Q: The target is a DUF7344 domain-containing protein from Halobacteria: MSLQDCYPNKAPAINDLLDTLSHHVRREIIHYFEDCLEEDTAEVAELVTYIENRVPDQCRKQVRVQLHHTHLPKLTSRGWVDYDRETEQIRYHGHENAEFFAGEIYDMF

The starting nanobody, numbered sequentially along its chain, is: QLQLVESGGGLVQAGGSMRLSCAASRDIRSRAVGWHRQAPGKQRELVAKIVGGITDYADSVKGRFTISRDNTKNTVYLQMNSLKVEDTAVYYCAARSVFTGQEYWGQGTQVTVSS

Computed backbone of the complex, before any changes:
């Protein structure tokens, strides 16, 4: 099992991954780029519309605030996206991260 | 969005073999992919699942069926050996997002095993 190989050496990376994935909105963002878009680039407005439709009882303003202050910064710091604040363009880089999660971590839960 | 198309079904005699294919419209490495089947008058049941390198099988098909994936072709296979009349069903390919649980289903392919 991959975790049994080098548990102490892998724990920080796994902790970072699980922390990133602990919030449902961040999982929806990753799903959007992995399953819904053909490209790796999206506008924040497109992402807000997607989240608004997927997560009931959140208004557009709340979603936008959460993206700017919490979710996009966290995804950026963990290597999932790049975000250009002036153009409000998001570039997704998470395909290898998603593959790692699916292949090494997902079935433990 | 992700689309799944099954192929390879048909008529086969008991004891025979058949391979089903599930072609995905995009990369499926980050998904749980499974084969389900539904016999007439019965509920749909999971037959085999693959996620990452880990496979799992229903007890009724262990040792006879093998699920595998070819990532270069975005295709998942179900190799069915030692087929029995009880294996007669419509076989569906399904993929599930490991992030949200969103499911995607194919249209199904008929497998008929005659004695």
């Amino acid at each position: 099992m991959s975790l049994q190989d080098c548990y102490p050496n892998k724990a920080p990376a796994i902790n970072d991954l699980l922390d990133t994935l602990s919030h449902h909105v961040r999982r929806e963002i990753i799903h959007y780029f992995e399953d819904c878009l053909e490209e790796d680039t999206a506008e924040v407005a497109e992402l807000v519309t997607y989240i608004e439709n997927r997560v009931p009882d959140q208004c557009r303003k709340q979603v936008r605030v959460q993206l700017h202050h919490t979710h996009l910064p966290k995804l950026t710091s963990r290597g999932w996206v790049d975000y250009d604040r002036e153009t409000e363009q998001i570039r997704y880089h998470g395909h290898e991260n998603a593959e790692f999660f699916a292949g090494e971590i997902y079935d433990m839960f | 969005q992700l689309q799944l198309v099954e192929s390879g079904g048909g008529l086969v005699q008991a004891g025979g073999s058949m391979r089903l294919s599930c072609a995905a419209s995009r990369d499926i490495r980050s998904r749980a992919v499974g084969w389900h089947r539904q016999a007439p008058g019965k509920q749909r049941e999971l037959v085999a699942k693959i996620v990452g390198g880990i496979t799992d099988y229903a007890d009724s098909v262990k040792g006879r069926f093998t699920i595998s994936r070819d990532n270069t072709k975005n295709t998942v296979y179900l190799q069915m050996n030692s087929l029995k009349v009880e294996d007669t069903a419509v076989y569906y390919c399904a993929a599930r997002s490991v992030f949200t649980g969103q499911e995607y289903w194919g249209q199904g392919t008929q497998v008929t095993v005659s004695s």

A: Every structure and outcome here comes from prediction, not from measurement.

Q: What does V98L+F99L do in CDR3? Val98 touches the target's Phe101, Ala102 and Tyr106. Phe99 nestles among target Leu21, Ile30, Trp80, Ala98 and Phe101, its backbone hydrogen-bonding to Arg27.

A: The mutant is predicted to bind far more weakly, with no reliable pose. Both positions stay hydrophobic, so shape probably matters too.

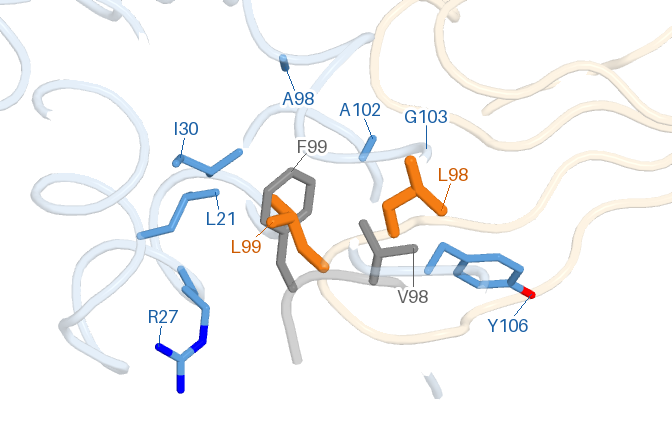
V98L+F99L near target Leu21, Ile30 and Tyr106, with old side chains gray, new ones orange and target residues blue. Here and below, any dashes link polar atoms that lie close in one sampled model; some don't hold up in repeat predictions, and the text doesn't count them.

Q: And S30R+I54L? Ser30 in CDR1 hydrogen-bonds to target Glu34, and Ile54 in CDR2 rests against target Asp107.

A: By the model, binding is much less likely. No clear placement emerges. Arginine may be too large for the serine's space, though the leucine could also contribute.

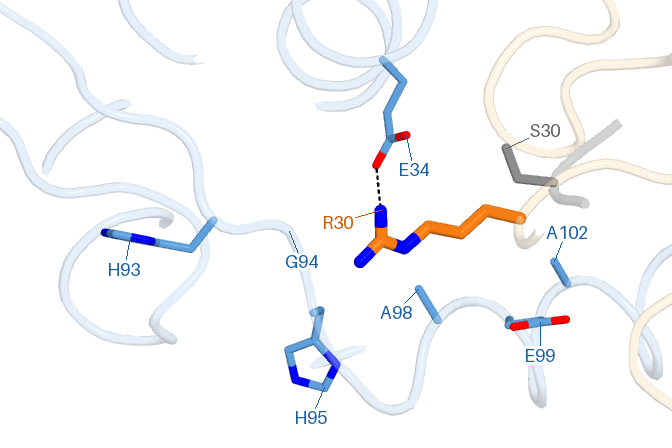
S30R near target Glu34, His95 and Ala98.

Q: What about R29G+S30R, which also replaces CDR1's Arg29, salt-bridged to target Glu99?

A: This too is predicted to bind far more weakly, and its contacts are uncertain. The shared S30R is a suspect, but glycine could also loosen the loop.

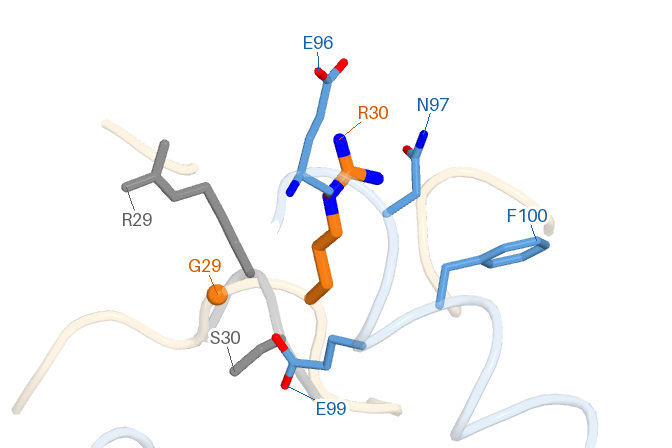
R29G+S30R near target Glu96, Glu99 and Phe100, with the parent overlaid on the new pose.

Q: How does S30M+V98F fare? It changes the serine bonded to target Glu34 and the valine beside target Ala102.

A: It is far less likely to bind, by the model, which finds no convincing arrangement. Both side chains grow, so crowding is plausible.

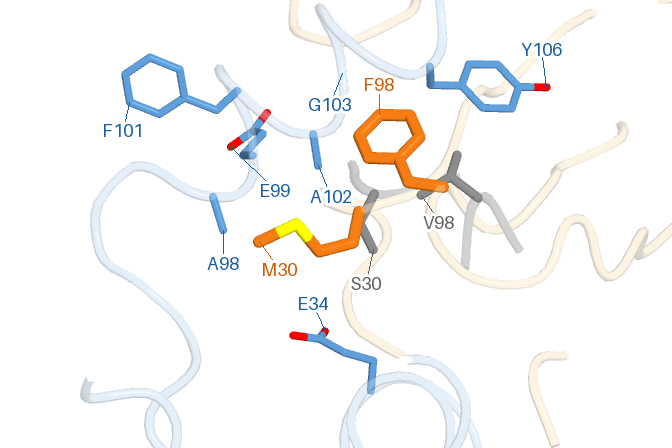
S30M+V98F near target Glu34, Ala102 and Tyr106.

Q: R29N+R31K alters two CDR1 arginines. Arg29 pairs with target Glu99, while Arg31 pairs with target Asp35 and hydrogen-bonds to Glu34's backbone. What happens?

A: Predicted binding is much weaker, without a dependable pose. Lysine keeps the positive charge, making R29N the more drastic substitution, but their effects aren't separated.

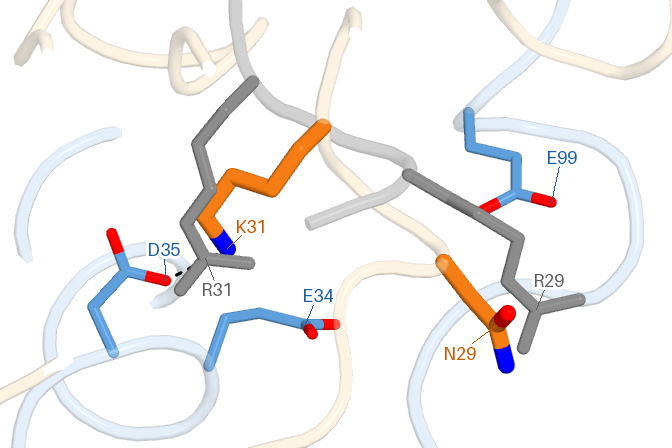
R29N+R31K near target Glu34, Asp35 and Glu99.

Q: And R29Q+V98W, at the salt bridge to target Glu99 and the contact with target Phe101, Ala102 and Tyr106?

A: The model makes this mutant far less likely to bind and cannot place it reliably. Tryptophan may overfill the valine's space, and glutamine removes a charge facing an acidic surface.

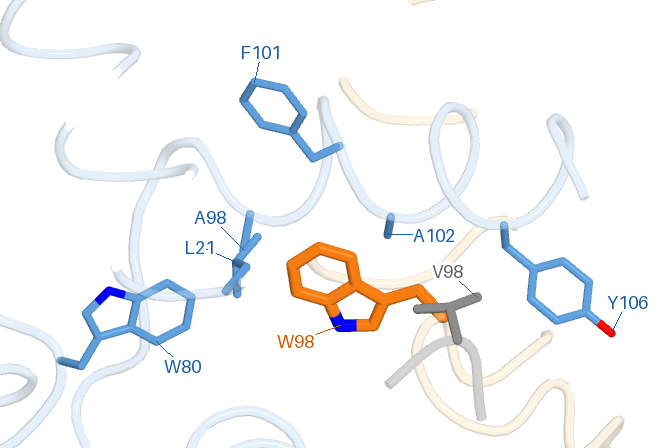
V98W near target Trp80, Phe101 and Tyr106.

Q: What of I54Y+F99E? Ile54 touches target Asp107, and Phe99 sits by target Leu21 and Trp80.

A: It is predicted to bind far more weakly. The pose is uncertain, but burying a carboxylate in that hydrophobic pocket would probably be costly.

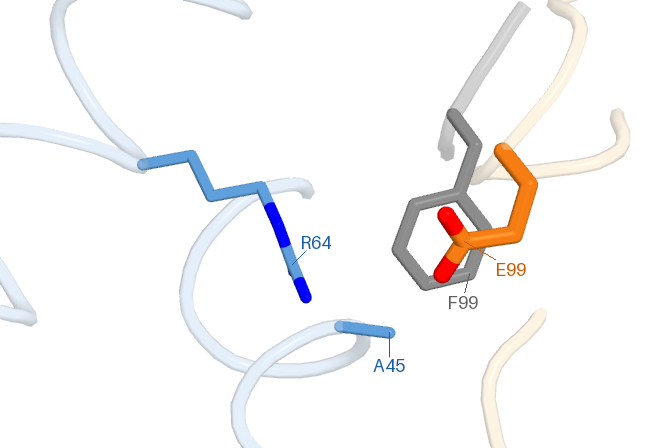
F99E near target Ala45 and Arg64, with the parent overlaid on the new pose.

Q: Suppose those same two contacts change through I54S+F99L?

A: Binding is again much less likely, by the model, with no settled pose. Both side chains shrink, presumably giving up nonpolar contact.

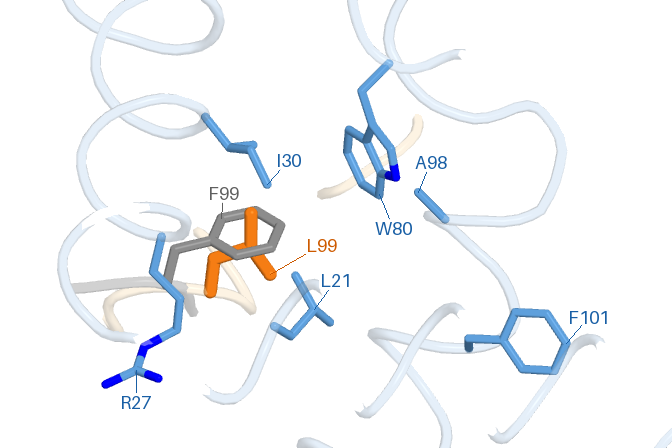
F99L near target Leu21, Ile30 and Trp80.

Q: What does Q102Y+Y104L do in CDR3? Gln102 touches target His31 and hydrogen-bonds to target Arg54, while Tyr104 hydrogen-bonds to target His31 and Asp35.

A: This mutant is predicted to bind far more tightly and becomes the parent. Tyr102 lies against target Glu28, His31 and Arg54, hydrogen-bonding to Glu28 and Arg54. Leu104 makes no consistent contact.

Elsewhere, the binder's Leu2 gains a backbone-to-backbone hydrogen bond with target Asp35, and Arg26 trades its bond to that backbone for a salt bridge with target Asp40. Binder Arg69 replaces Arg29 as the salt-bridge partner of target Glu99, and Ser30 stops touching target Ala98. Tyrosine's broad ring and hydroxyl seem well suited to position 102, though removing Tyr104 may also let the binder resettle.

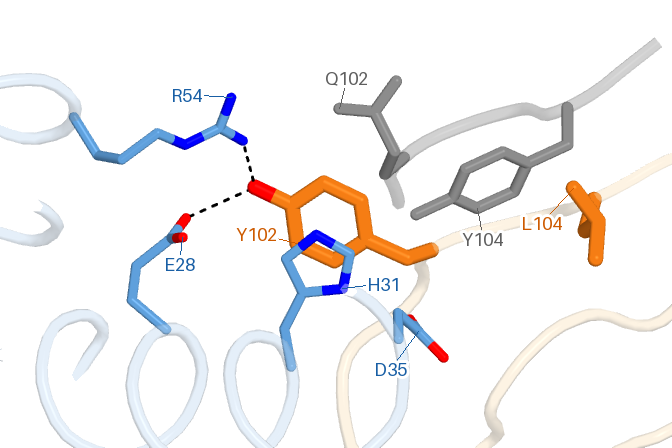
Q102Y+Y104L near target Glu28, His31, Asp35 and Arg54.

Q: On this parent, Arg31 forms salt bridges with target Glu34 and Asp35. What if R31H+Y102V replaces it and the new tyrosine?

A: Much weaker binding is predicted, with no trustworthy pose. Histidine is mostly uncharged and valine's side chain cannot hydrogen-bond, so both polar patches probably suffer.

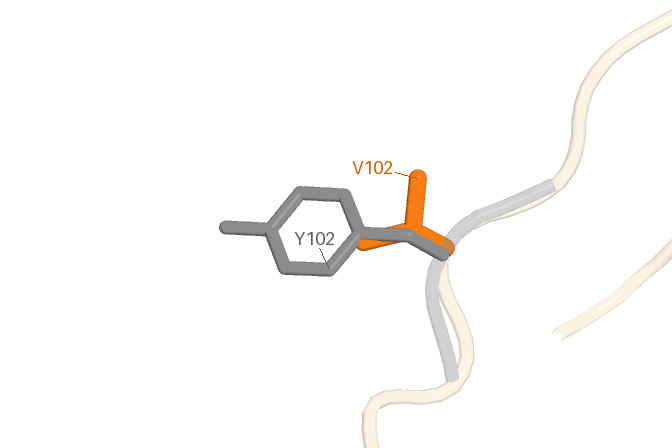
Y102V with the parent overlaid on the new pose and no target residues drawn.

Q: And R31Y+V51S, changing that arginine and CDR2's Val51, which leans on target Tyr106?

A: By the model, it is far less likely to bind, and its position is unresolved. Losing the positive charge, the nonpolar contact or both could explain that.

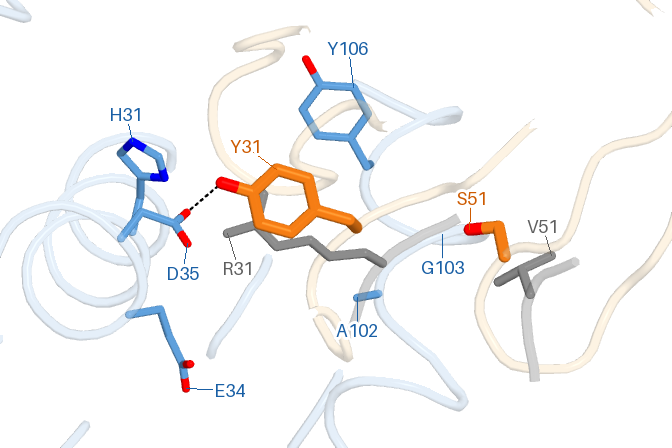
R31Y+V51S near target Glu34, Asp35 and Tyr106.

Q: How about V98I+F99L? Val98 now touches target Ala102, Ile105 and Tyr106, and Phe99 touches target Leu17, Leu21, Trp80, Ala98, Phe101, Ala102 and Ile105.

A: The mutant is predicted to bind far more weakly. Leu99 reaches only target Leu21 and Trp80, and Ile98 loses target Tyr106. Binder Ile54 leaves target Asp107, while Arg26 swaps its salt bridge with target Asp40 for a hydrogen bond to Glu38's backbone. Leucine appears to underfill the pocket, though V98I may share the blame.

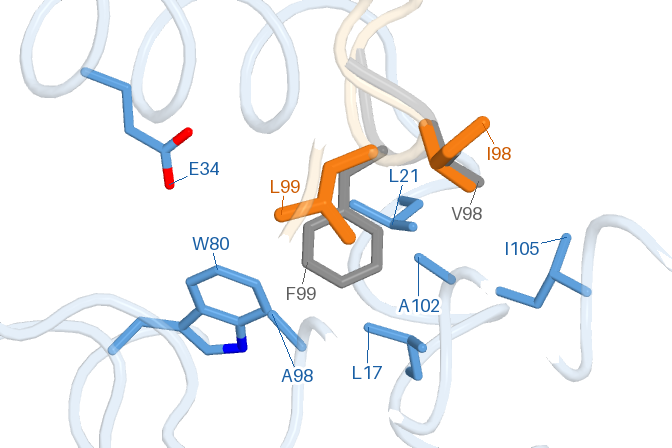
V98I+F99L near target Leu17, Leu21, Trp80 and Ile105.

Q: Lys49 in CDR2 touches and hydrogen-bonds to target Tyr106, and Thr100 in CDR3 meets target Arg27, Ile30 and His31. What does K49E+T100D give?

A: A mutant much less likely to bind, by the model, with no clear pose. Added negative charge may be unwelcome at a site already rich in carboxylates.

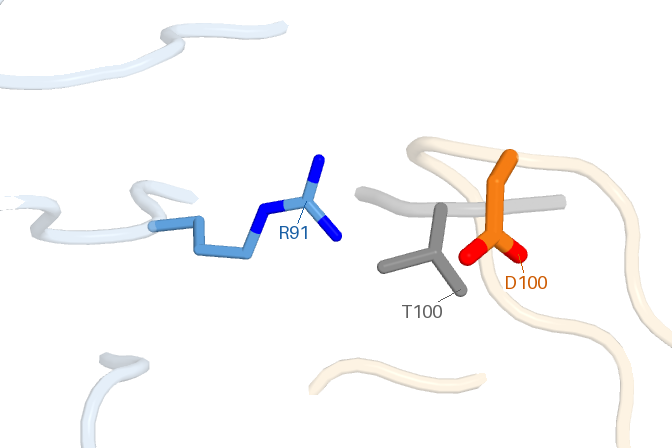
T100D near target Arg91, with the parent overlaid on the new pose.

Q: What about I54H+F99I, at the contact with target Asp107 and in the hydrophobic pocket?

A: Predicted binding is far weaker, and no contacts can be trusted. Branched isoleucine probably cannot fill the space of a flat ring.

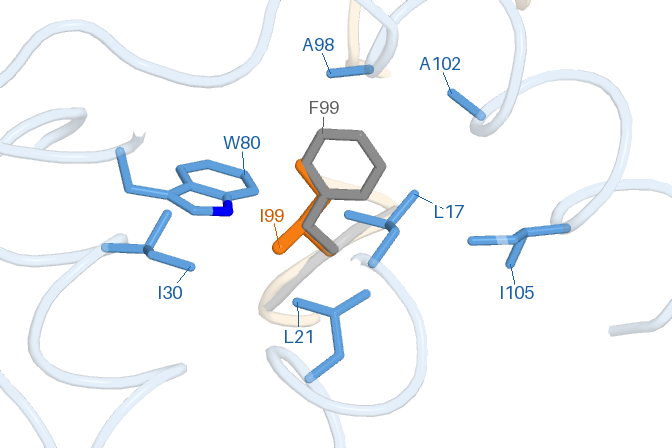
F99I near target Leu17, Leu21 and Trp80.

Q: And K49Y+F99I, pairing that pocket substitution with one beside target Tyr106?

A: It is also far less likely to bind, by the model, and lacks a firm placement. The recurrence points toward F99I without isolating it.

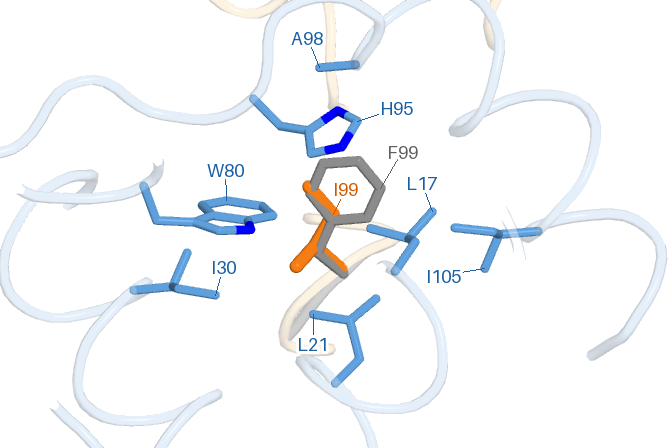
F99I near target Leu21, Trp80, His95 and Ile105.

Q: V51I+F99M changes the valine on target Tyr106 and the same pocket residue. How does it compare?

A: It is predicted to bind much more weakly, with no definite pose. Flexible methionine may be a poor stand-in for a rigid ring, or Ile51 may crowd the target's tyrosine.

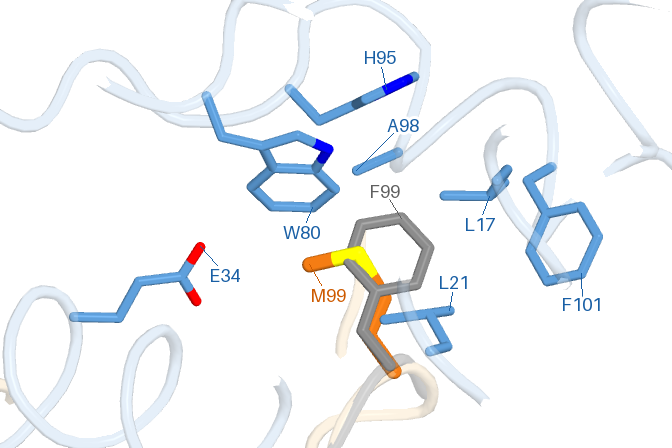
F99M near target Leu21, Trp80 and Phe101.

Q: What about R31K+K49V? Arg31 pairs with target Glu34 and Asp35, and Lys49 hydrogen-bonds to target Tyr106.

A: Tighter binding is predicted, so this becomes the parent. Lys31 keeps both salt bridges, Val49 only grazes target Tyr106, and binder Arg26 gains contact with target Leu37 and Glu38. Lysine's charge apparently suffices at position 31, and the Lys49 hydrogen bond seems dispensable. The contacts don't clearly explain the gain or assign it to either substitution.

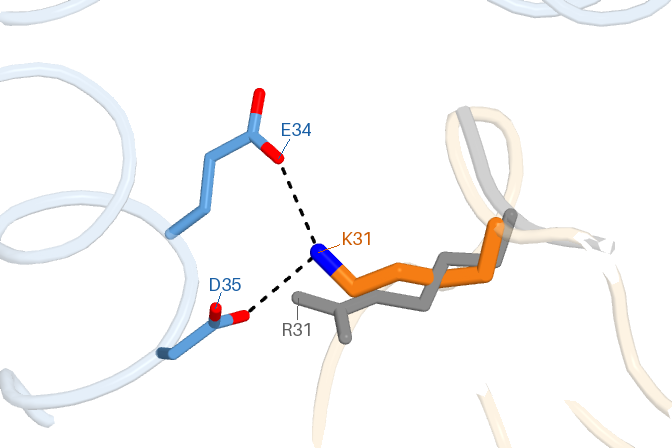
R31K near target Glu34 and Asp35.

Q: And S30N+I54Y? Ser30 hydrogen-bonds to target Glu34, and Ile54 now lies against target Gly103, Tyr106 and Asp107.

A: This mutant is predicted to bind more weakly. Asn30 keeps the hydrogen bond and adds contact with target Ala98, but Tyr54 touches only target Tyr106. A poorer fit at position 54 seems the likelier cause.

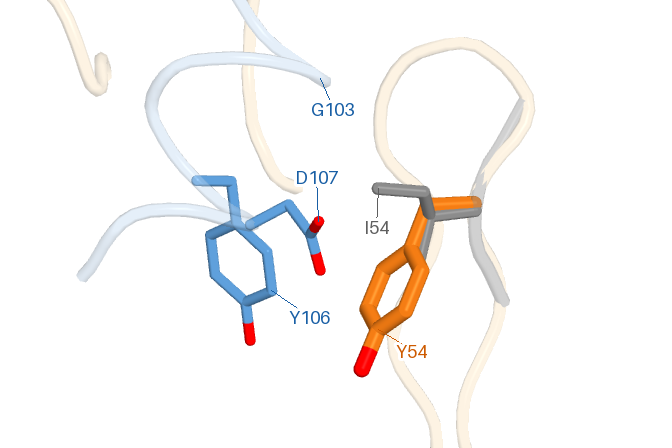
I54Y near target Gly103, Tyr106 and Asp107.

Q: What does R26Q+G52L do? Arg26 in CDR1 hydrogen-bonds to the target's backbone at Phe33 and Leu37 and pairs with its Asp40. Gly52 in CDR2 just brushes target Glu99 and Gly103.

A: By the model, binding is far less likely, with no credible pose. Glutamine cannot form the salt bridge, and leucine may not fit so near the target's helix.

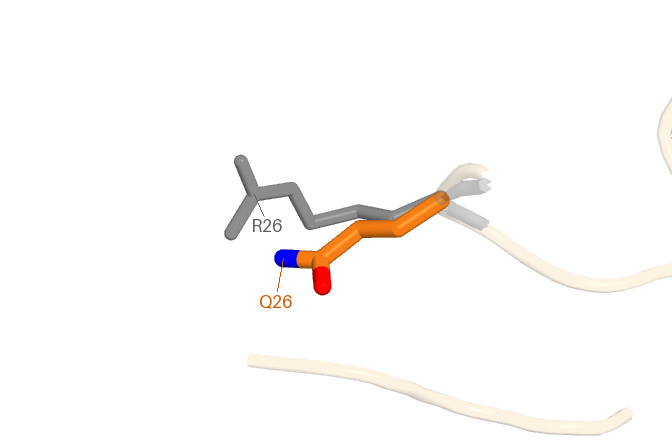
R26Q with the parent overlaid on the new pose and no target residues drawn.

Q: Which design is best overall?

A: The one carrying R31K+K49V+Q102Y+Y104L, which has a confidently modelled interface and is predicted to bind far more tightly than the start: QLQLVESGGGLVQAGGSMRLSCAASRDIRSKAVGWHRQAPGKQRELVAVIVGGITDYADSVKGRFTISRDNTKNTVYLQMNSLKVEDTAVYYCAARSVFTGYELWGQGTQVTVSS

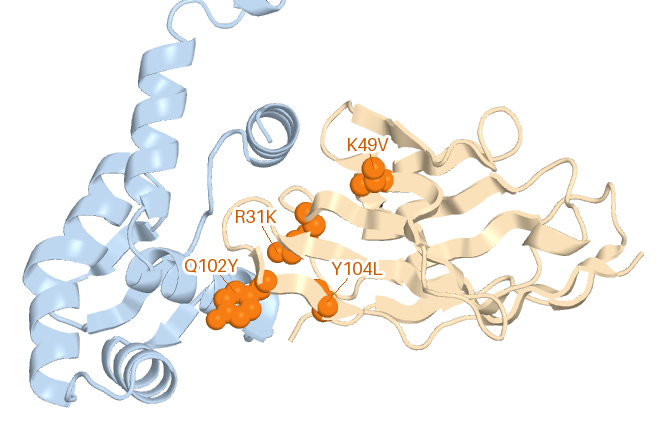
The final complex, with the target pale blue, the binder pale orange and the side chains that differ from the start as orange spheres.

Q: What does this target want from a binder?

A: The predictions favor a closely fitted hydrophobic center. Binder Phe99 fills the pocket around target Leu17, Leu21 and Trp80, flanked by compact Val98 and Thr100, while binder Val51 and Ile54 cover the helix bearing target Tyr106.

Around that center, they favor positive side chains facing the target's acids: Arg26 at Asp40, lysine or arginine at position 31 for Glu34 and Asp35, and framework Arg69 at Glu99. They also favor a small hydrogen-bonding residue at binder position 30, and Tyr102 spanning target Glu28, His31 and Arg54, seen together with Leu104. Binder positions 49 and 104 appear to need little direct contact.

They disfavor replacing Phe99, enlarging binder positions 30, 52 or 98, and adding acids or removing the positive charges that face the target's carboxylates. Since all substitutions come in pairs, each single-position preference remains an inference.